Nanobody design against a DUF6932 family protein from Halomonadaceae

This site mixes greasy and charged chemistry on a mostly helical surface. Leucine, isoleucine, valine and phenylalanine side chains lie among several acidic residues and a few basic ones, so a binder has to cover the hydrocarbon without stranding the charges beside it. All structures and outcomes here come from computation, and none from experiment.

Target sequence: MNISEFELTYVKNAHRLALFEAFLKFVEKADEYLHPYQLAVYGSFITNKPSPGDIDVILQGFVRKDKWDEYSPSILRLDGPIHVKPFITMSMDDVYHLKPIDNVIKNFSNTEENKLRYFDIASYVQITF

Starting nanobody: QVQLQESGGGTVQPGGSLKLSCSAAPENTRRIYSMGWFRQAPGQEREFVAGIKRVSGKTYYADSVKGRFTISRDNAMNAVYLQMNSVKAEDTAVYYCAAKDSIRRVIYEGDYNYWGQGTQVTVSS

Predicted structure:
Amino acid sequence: MNISEFELTYVKNAHRLALFEAFLKFVEKADEYLHPYQLAVYGSFITNKPSPGDIDVILQGFVRKDKWDEYSPSILRLDGPIHVKPFITMSMDDVYHLKPIDNVIKNFSNTEENKLRYFDIASYVQITF
Amino acid sequence: QVQLQESGGGTVQPGGSLKLSCSAAPENTRRIYSMGWFRQAPGQEREFVAGIKRVSGKTYYADSVKGRFTISRDNAMNAVYLQMNSVKAEDTAVYYCAAKDSIRRVIYEGDYNYWGQGTQVTVSS
Repeated sequence: MNISEFELTYVKNAHRLALFEAFLKFVEKADEYLHPYQLAVYGSFITNKPSPGDIDVILQGFVRKDKWDEYSPSILRLDGPIHVKPFITMSMDDVYHLKPIDNVIKNFSNTEENKLRYFDIASYVQITF
Repeated sequence: QVQLQESGGGTVQPGGSLKLSCSAAPENTRRIYSMGWFRQAPGQEREFVAGIKRVSGKTYYADSVKGRFTISRDNAMNAVYLQMNSVKAEDTAVYYCAAKDSIRRVIYEGDYNYWGQGTQVTVSS
């Protein structure tokens, strides 16, 4: 779904609006540093819970070449309620292909370490930009 | 559908000031993530003037208007304004308010989903 459809679907009260505005600041920053990119939201924010504590995000993207000197992983880690699992690449190649988000989740879950630590994203919503 | 309404156009002398306003229908404004102003002079293509993002409030200007024009918004993003100072003859154009339902960069005309009908600004000595 696009971000407008996502807002209309999940932002039903003032608590969720405050979380969503923090999420928008995060996405605006991700767009500044990454191209291409994709993200999915999972966890309690995509449920019927009235007051979720945070927004859980999977982010895959490529750092814009003109941002390489500025970029560090801390740039996309804002203070606040947005919890990100990042899959960020710096590539010399001019051709970028994002993996389907399902494959990103499956590949992460299939590492030997993650098999020992159960990583279960039962459901998610992918946001298109 | 977001409905946009421009106002504040008119005639102004060179070096003068004018303030343009654009309002959006209240029931749809929460889905707007950027708003901006474009202009089109006779015989020319429409060009970006200024843009503003909903949450960060970050502003963007065409080089031709930097330091002279200021874009602003109300807190609810129901309206956006263009303060035009030190106007020049080359600022004569139809000014369009535009809005989009994405967070992409504000300078690209093709990314805007909603457009006003335009308001004429004429700079005449």

Numbering runs sequentially along each chain and follows no antibody scheme. Each design edits the incumbent, the best binder so far, and is compared with it.

The first design is R30->L + S102->H. In CDR1, R30 has no steady target contact, and in CDR3, S102 only grazes target I3. Predicted binding is greatly reduced, and the start remains the incumbent. The model cannot place the binder with confidence, so there are no new contacts to read and neither edit can be singled out.

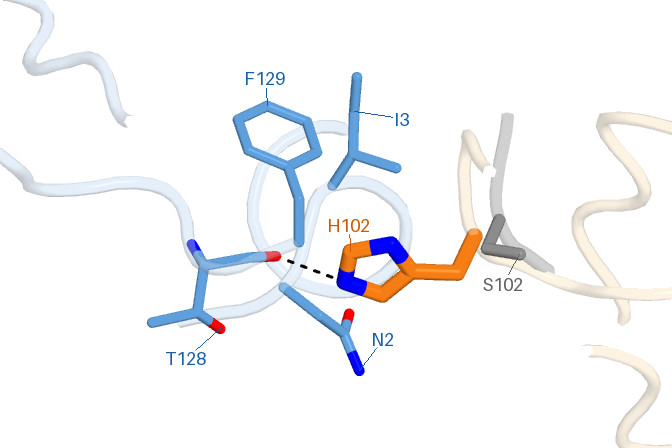
S102->H near target N2, I3, T128 and F129, with the old side chain gray, the new one orange and target residues blue. These views use one predicted model apiece and draw its polar contacts as dashes; the text follows the consensus of the predictions, so the two can differ.

Next is V55->D + D101->T. V55 in CDR2 rests on target L24 and K25, while D101 in CDR3 brushes target I3 and S4. The pair makes a far poorer predicted binder, with no reliable pose. A carboxylate may sit badly against leucine and near the target's glutamates, though the edit at 101 could equally be responsible.

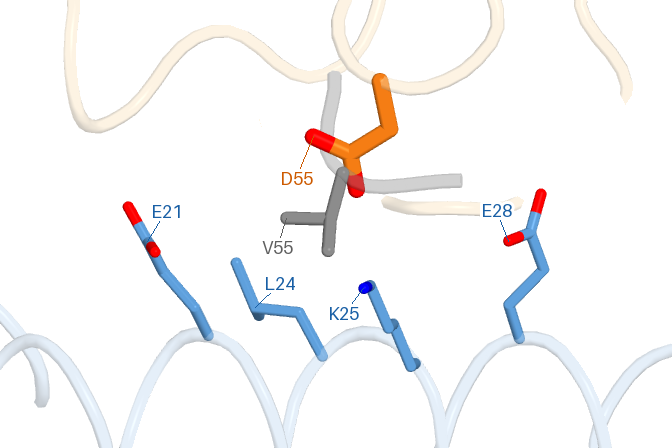
V55->D among target E21, L24, K25 and E28.

R54->P + I103->L alters CDR2 and CDR3 together. R54 forms salt bridges with target E7 and E21, and I103 packs against target I3, V27, E28 and F129. Against the incumbent, modelled binding is much weaker and the pose is uncertain. Proline gives up the charge pairing and constrains the backbone, while leucine branches differently from isoleucine; either could matter.

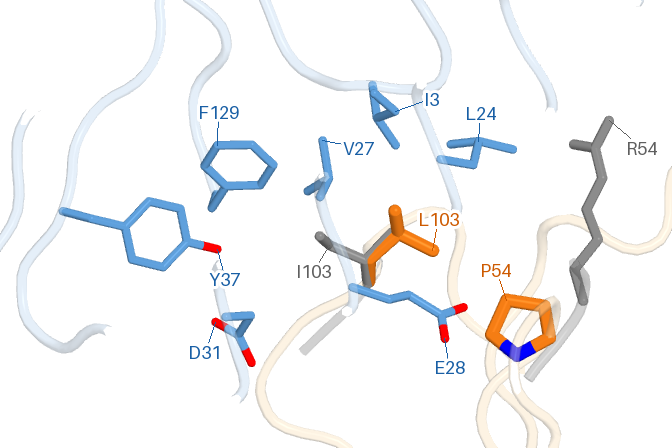
R54->P + I103->L, with target I3, L24, V27, E28, D31, Y37 and F129.

V55->L + D101->S again replaces the valine on target L24 and K25 and the aspartate near target I3 and S4. The prediction is far worse binding, without a dependable pose. Leucine may be too bulky, but both designs that remove D101 fare badly, so that aspartate might instead be supporting its loop.

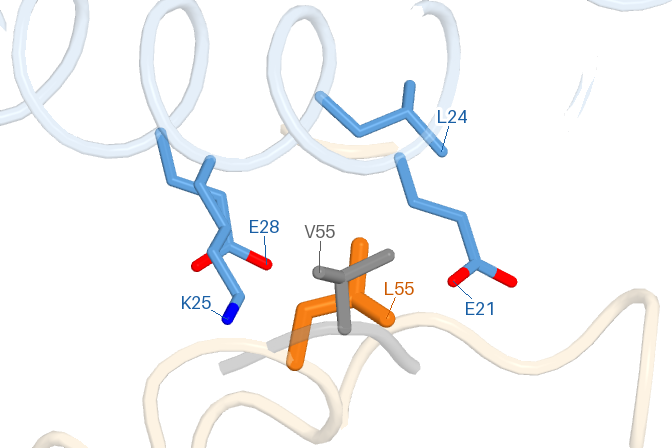
V55->L beside target E21, L24, K25 and E28.

K53->R changes a CDR2 lysine that lies against target E28. The edit strengthens predicted binding, and this design becomes the incumbent. Arginine lies against E28 too, so the contacts do not explain the gain, although its broad guanidinium group plausibly suits these acidic surroundings.

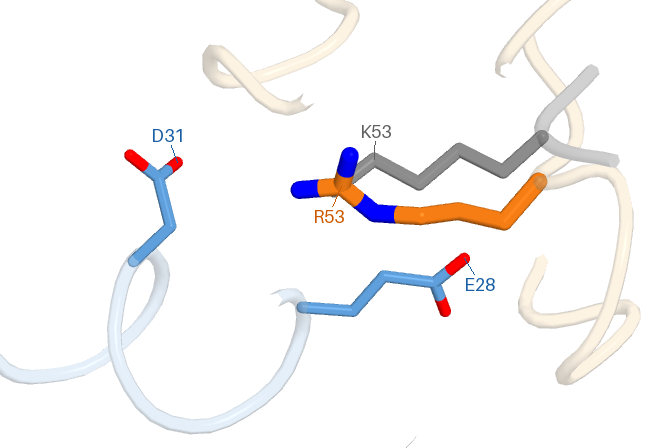
K53->R next to target E28 and D31.

K100->Q replaces a CDR3 lysine with no steady target contact. Computed binding improves greatly, and the edit is carried forward with R53. Glutamine makes no steady contact either, and binder Y33 stops packing on target S4. An indirect effect on loop shape or charge is possible, but the contacts offer no explanation.

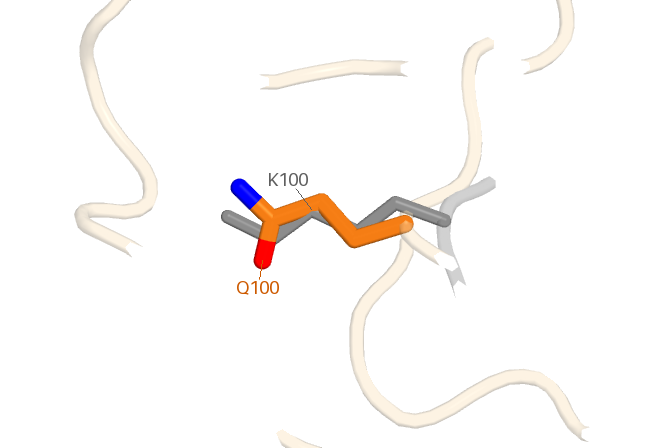
K100->Q, with no target residue close enough to draw.

In R31->I + R105->L, both old residues touch the target. Binder R31 packs on target E7 and L8 and makes a backbone hydrogen bond to S4. Binder R105 makes a backbone hydrogen bond to target D31 and lies against the like-charged target R64. The result is a poorer predicted binder than the incumbent. L105 keeps the hydrogen bond and packing without the repulsion, but I31 only packs on S4. Binder R30 gains a salt bridge to E7, and Y33 returns to S4. The lost R31 contacts are the likelier cost, though neither edit is tested alone.

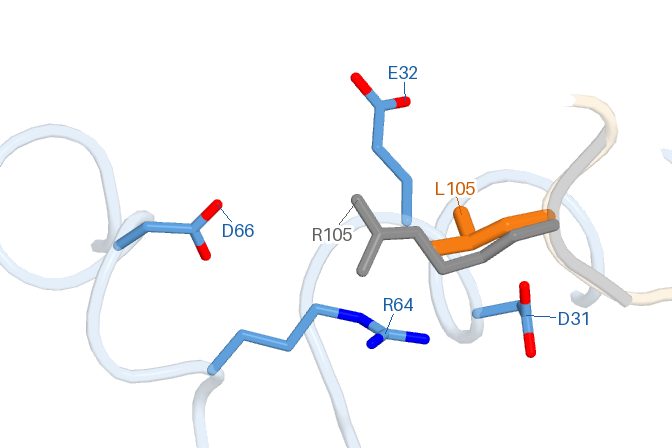
R105->L near target D31, E32, R64 and D66.

I103->G removes a side chain that, in the incumbent, sits on target L24, V27 and E28. Expected binding is much weaker, and no trustworthy pose emerges. Glycine probably leaves this hydrophobic patch uncovered and may also loosen CDR3.

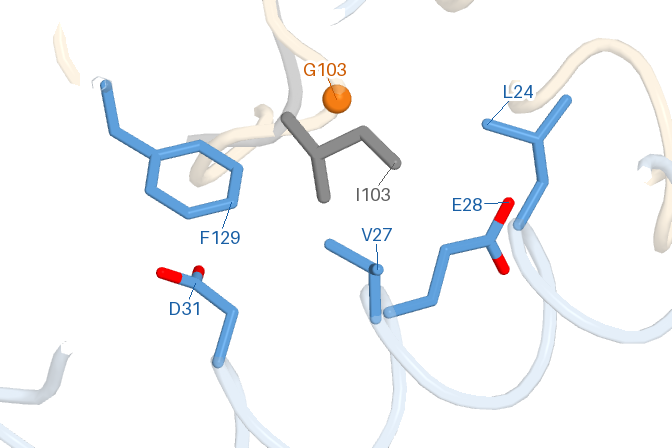
I103->G facing target L24, V27, E28, D31 and F129.

Y33->W changes a CDR1 tyrosine that packs on target I3 and L24 and hydrogen-bonds to target E7 and the I3 backbone. The likely outcome, as modelled, is far worse binding, with no settled pose. Tryptophan is larger and lacks the hydroxyl, so it presumably cannot reproduce tyrosine's combination of fit and hydrogen bonding.

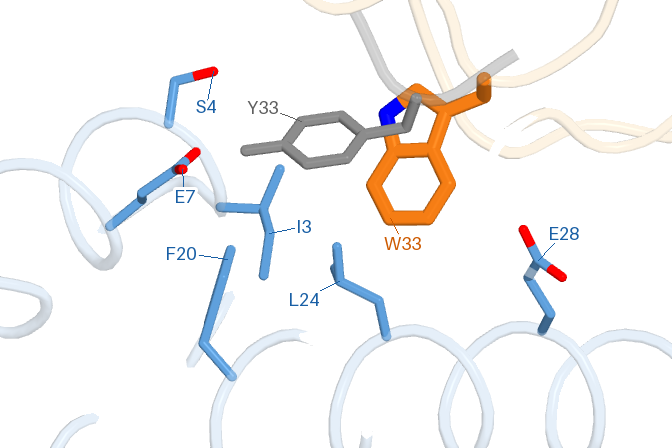
Y33->W among target I3, S4, E7, F20, L24 and E28.

R53->Q replaces an arginine that now both packs on target E28 and forms a salt bridge with target D31. The edit sharply weakens predicted binding. Glutamine keeps the E28 packing but loses the salt bridge, while binder R31 adds packing on target S4. The missing positive charge is the likely cause.

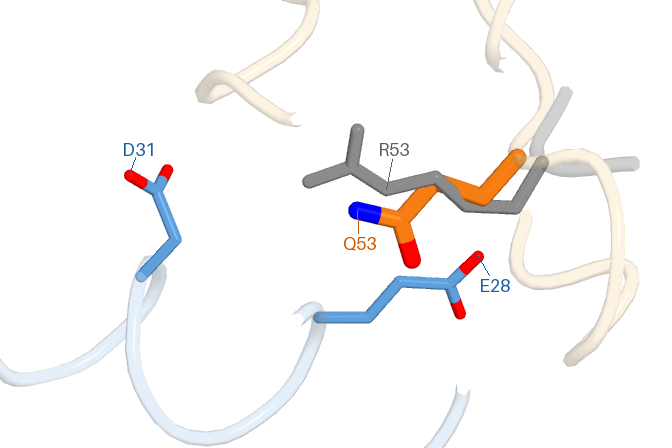
R53->Q beside target E28 and D31.

R30->N + R53->L changes that same arginine on target E28 and D31, along with R30, which skims target N2 and S4. Predicted binding is reduced. L53 packs on E28 without a salt bridge, and N30 reaches target L8. Binder R31 loses its hold on target S4, E7 and L8, while Y33 regains S4 and binder V55 and S56 gain backbone hydrogen bonds to E28. The loss fits a preference for positive charge at 53, but the CDR1 changes may contribute.

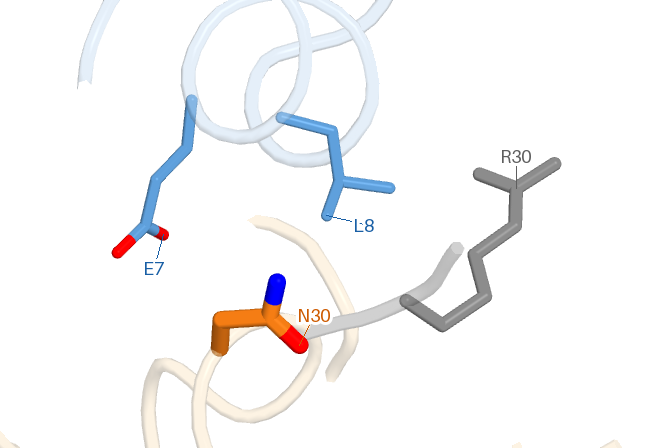
R30->N near target E7 and L8, with the old binder laid onto the new pose.

S102->E replaces a serine that has come to rest on target F129. Relative to the incumbent, this makes a poorer predicted binder. Glutamate barely reaches target N2 and I3, the F129 contact is gone, and binder R31 leaves target L8. A longer, charged side chain seems ill suited to this spot beside an aromatic ring.

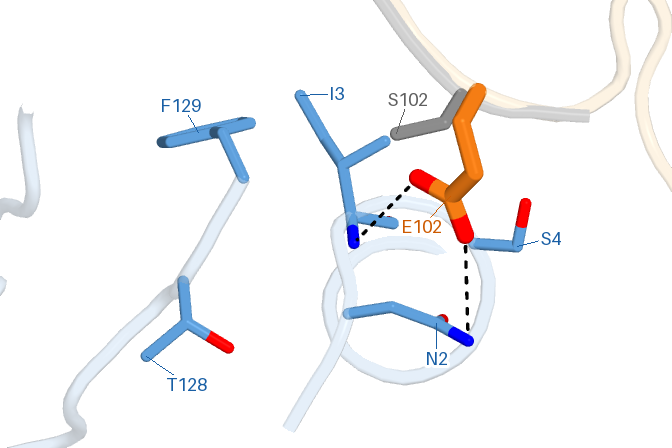
S102->E near target N2, I3, S4, T128 and F129.

V55->T changes a valine that in the incumbent contacts target E21 and L24. In the model, the edited binder and the incumbent are about equivalent, so valine stays. Threonine keeps those contacts and adds target K25, while binder R31 slips off target L8. Its similar size and branching probably let it stand in for valine.

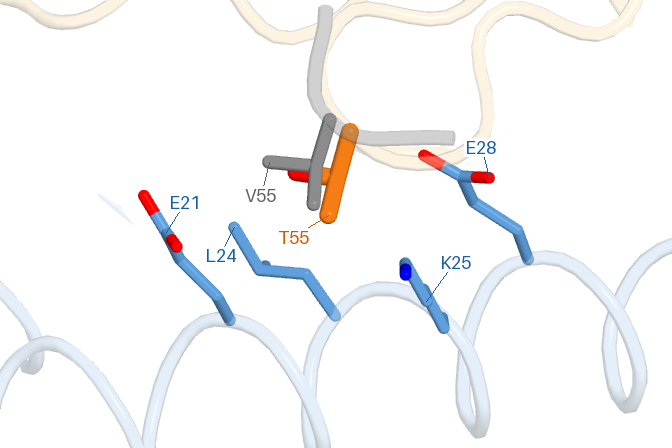
V55->T against target E21, L24, K25 and E28.

V55->A + R105->L combines edits to the valine on target E21 and L24 and the arginine beside target D31 and R64. The prediction is better binding, and both edits enter the incumbent. A55 packs on target L24 and K25 and makes a backbone hydrogen bond to E28. L105 keeps its backbone bond to D31 and packs on R64. Binder Y33 gains packing on target S4 and F20, and R54 regains its salt bridge with E21. A smaller residue at 55 may let CDR2 settle closer, and leucine removes a charge repulsion, but the credit cannot be divided between them.

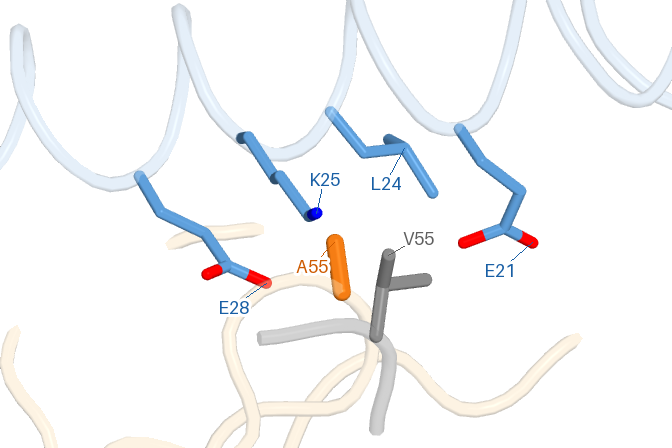
V55->A against target E21, L24, K25 and E28.

S102->Y puts a ring in place of the serine on target F129. The edit weakens predicted binding. Tyrosine only grazes target I3, binder R104 picks up packing on F129, and binder I103 loses target E28. Taken with the glutamate result, this suggests that larger side chains at 102 disturb the loop's seating.

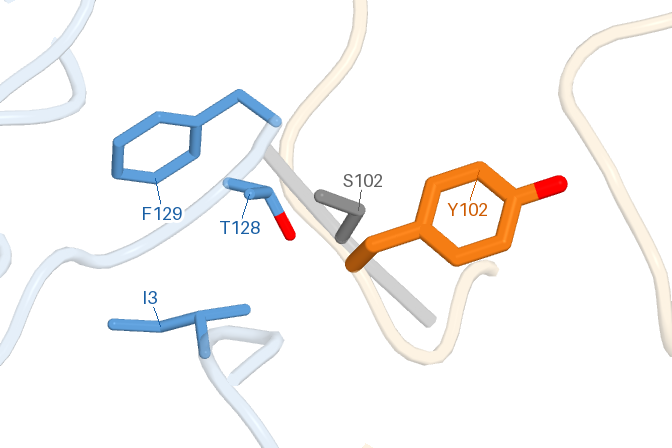
S102->Y near target I3, T128 and F129.

R30->Y replaces an arginine in glancing contact with target N2, S4 and L8. Predicted binding is essentially unchanged, and the incumbent stays. Tyrosine has only glancing contact too, with target E7 and L8, which suggests that this position contributes little directly.

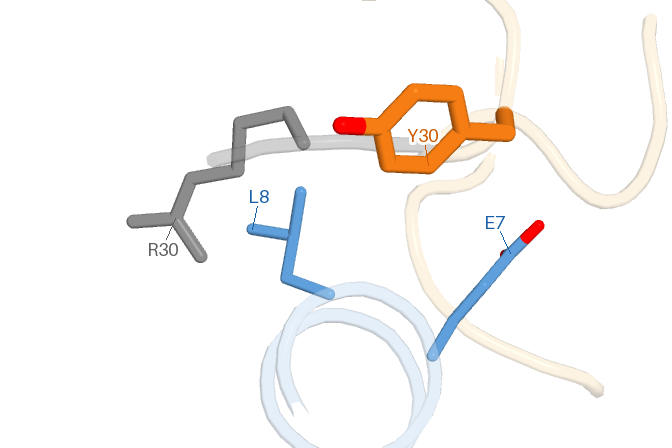
R30->Y near target E7 and L8, with the old binder laid onto the new pose.

The best design overall carries K53->R + K100->Q + V55->A + R105->L. Its modelled interface is confident, and it is predicted to bind far better than the start.

Final nanobody: QVQLQESGGGTVQPGGSLKLSCSAAPENTRRIYSMGWFRQAPGQEREFVAGIRRASGKTYYADSVKGRFTISRDNAMNAVYLQMNSVKAEDTAVYYCAAQDSIRLVIYEGDYNYWGQGTQVTVSS

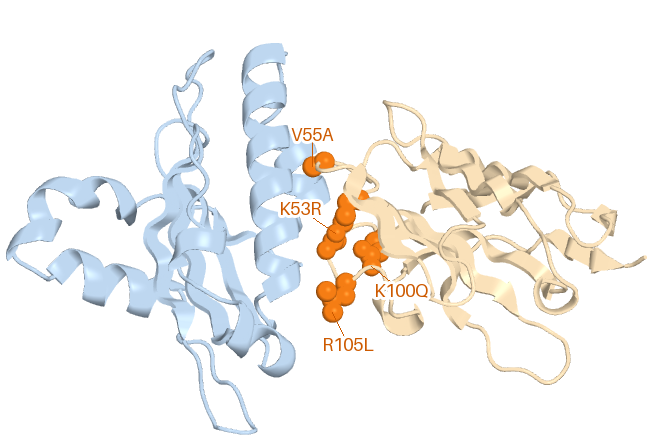
The whole final complex, with the target pale blue, the binder pale orange and side chains that differ from the start as orange spheres.

For this target, the predictions favor a hydrophobic center ringed by positive charges that face acids. The center needs tyrosine at binder 33, covering target I3, F20 and L24 while hydrogen-bonding to E7, and a hydrophobic side chain such as isoleucine at 103, on target V27 and F129. Around it, arginine at 53 pairs with target D31. The best design also keeps R54 on target E7 and E21, K58 on E32, and R31 along S4, E7 and L8, though none of these is tested alone.

The predictions also favor small residues at binder 55 and 102, and glutamine over lysine at 100. Leucine at 105, opposite target R64, is favored in combination with alanine at 55. The things to avoid are tryptophan at 33, glycine at 103, a neutral residue at 53, and glutamate or tyrosine at 102. Proline at 54 and replacements for D101 also call for caution, though that evidence comes only from paired edits.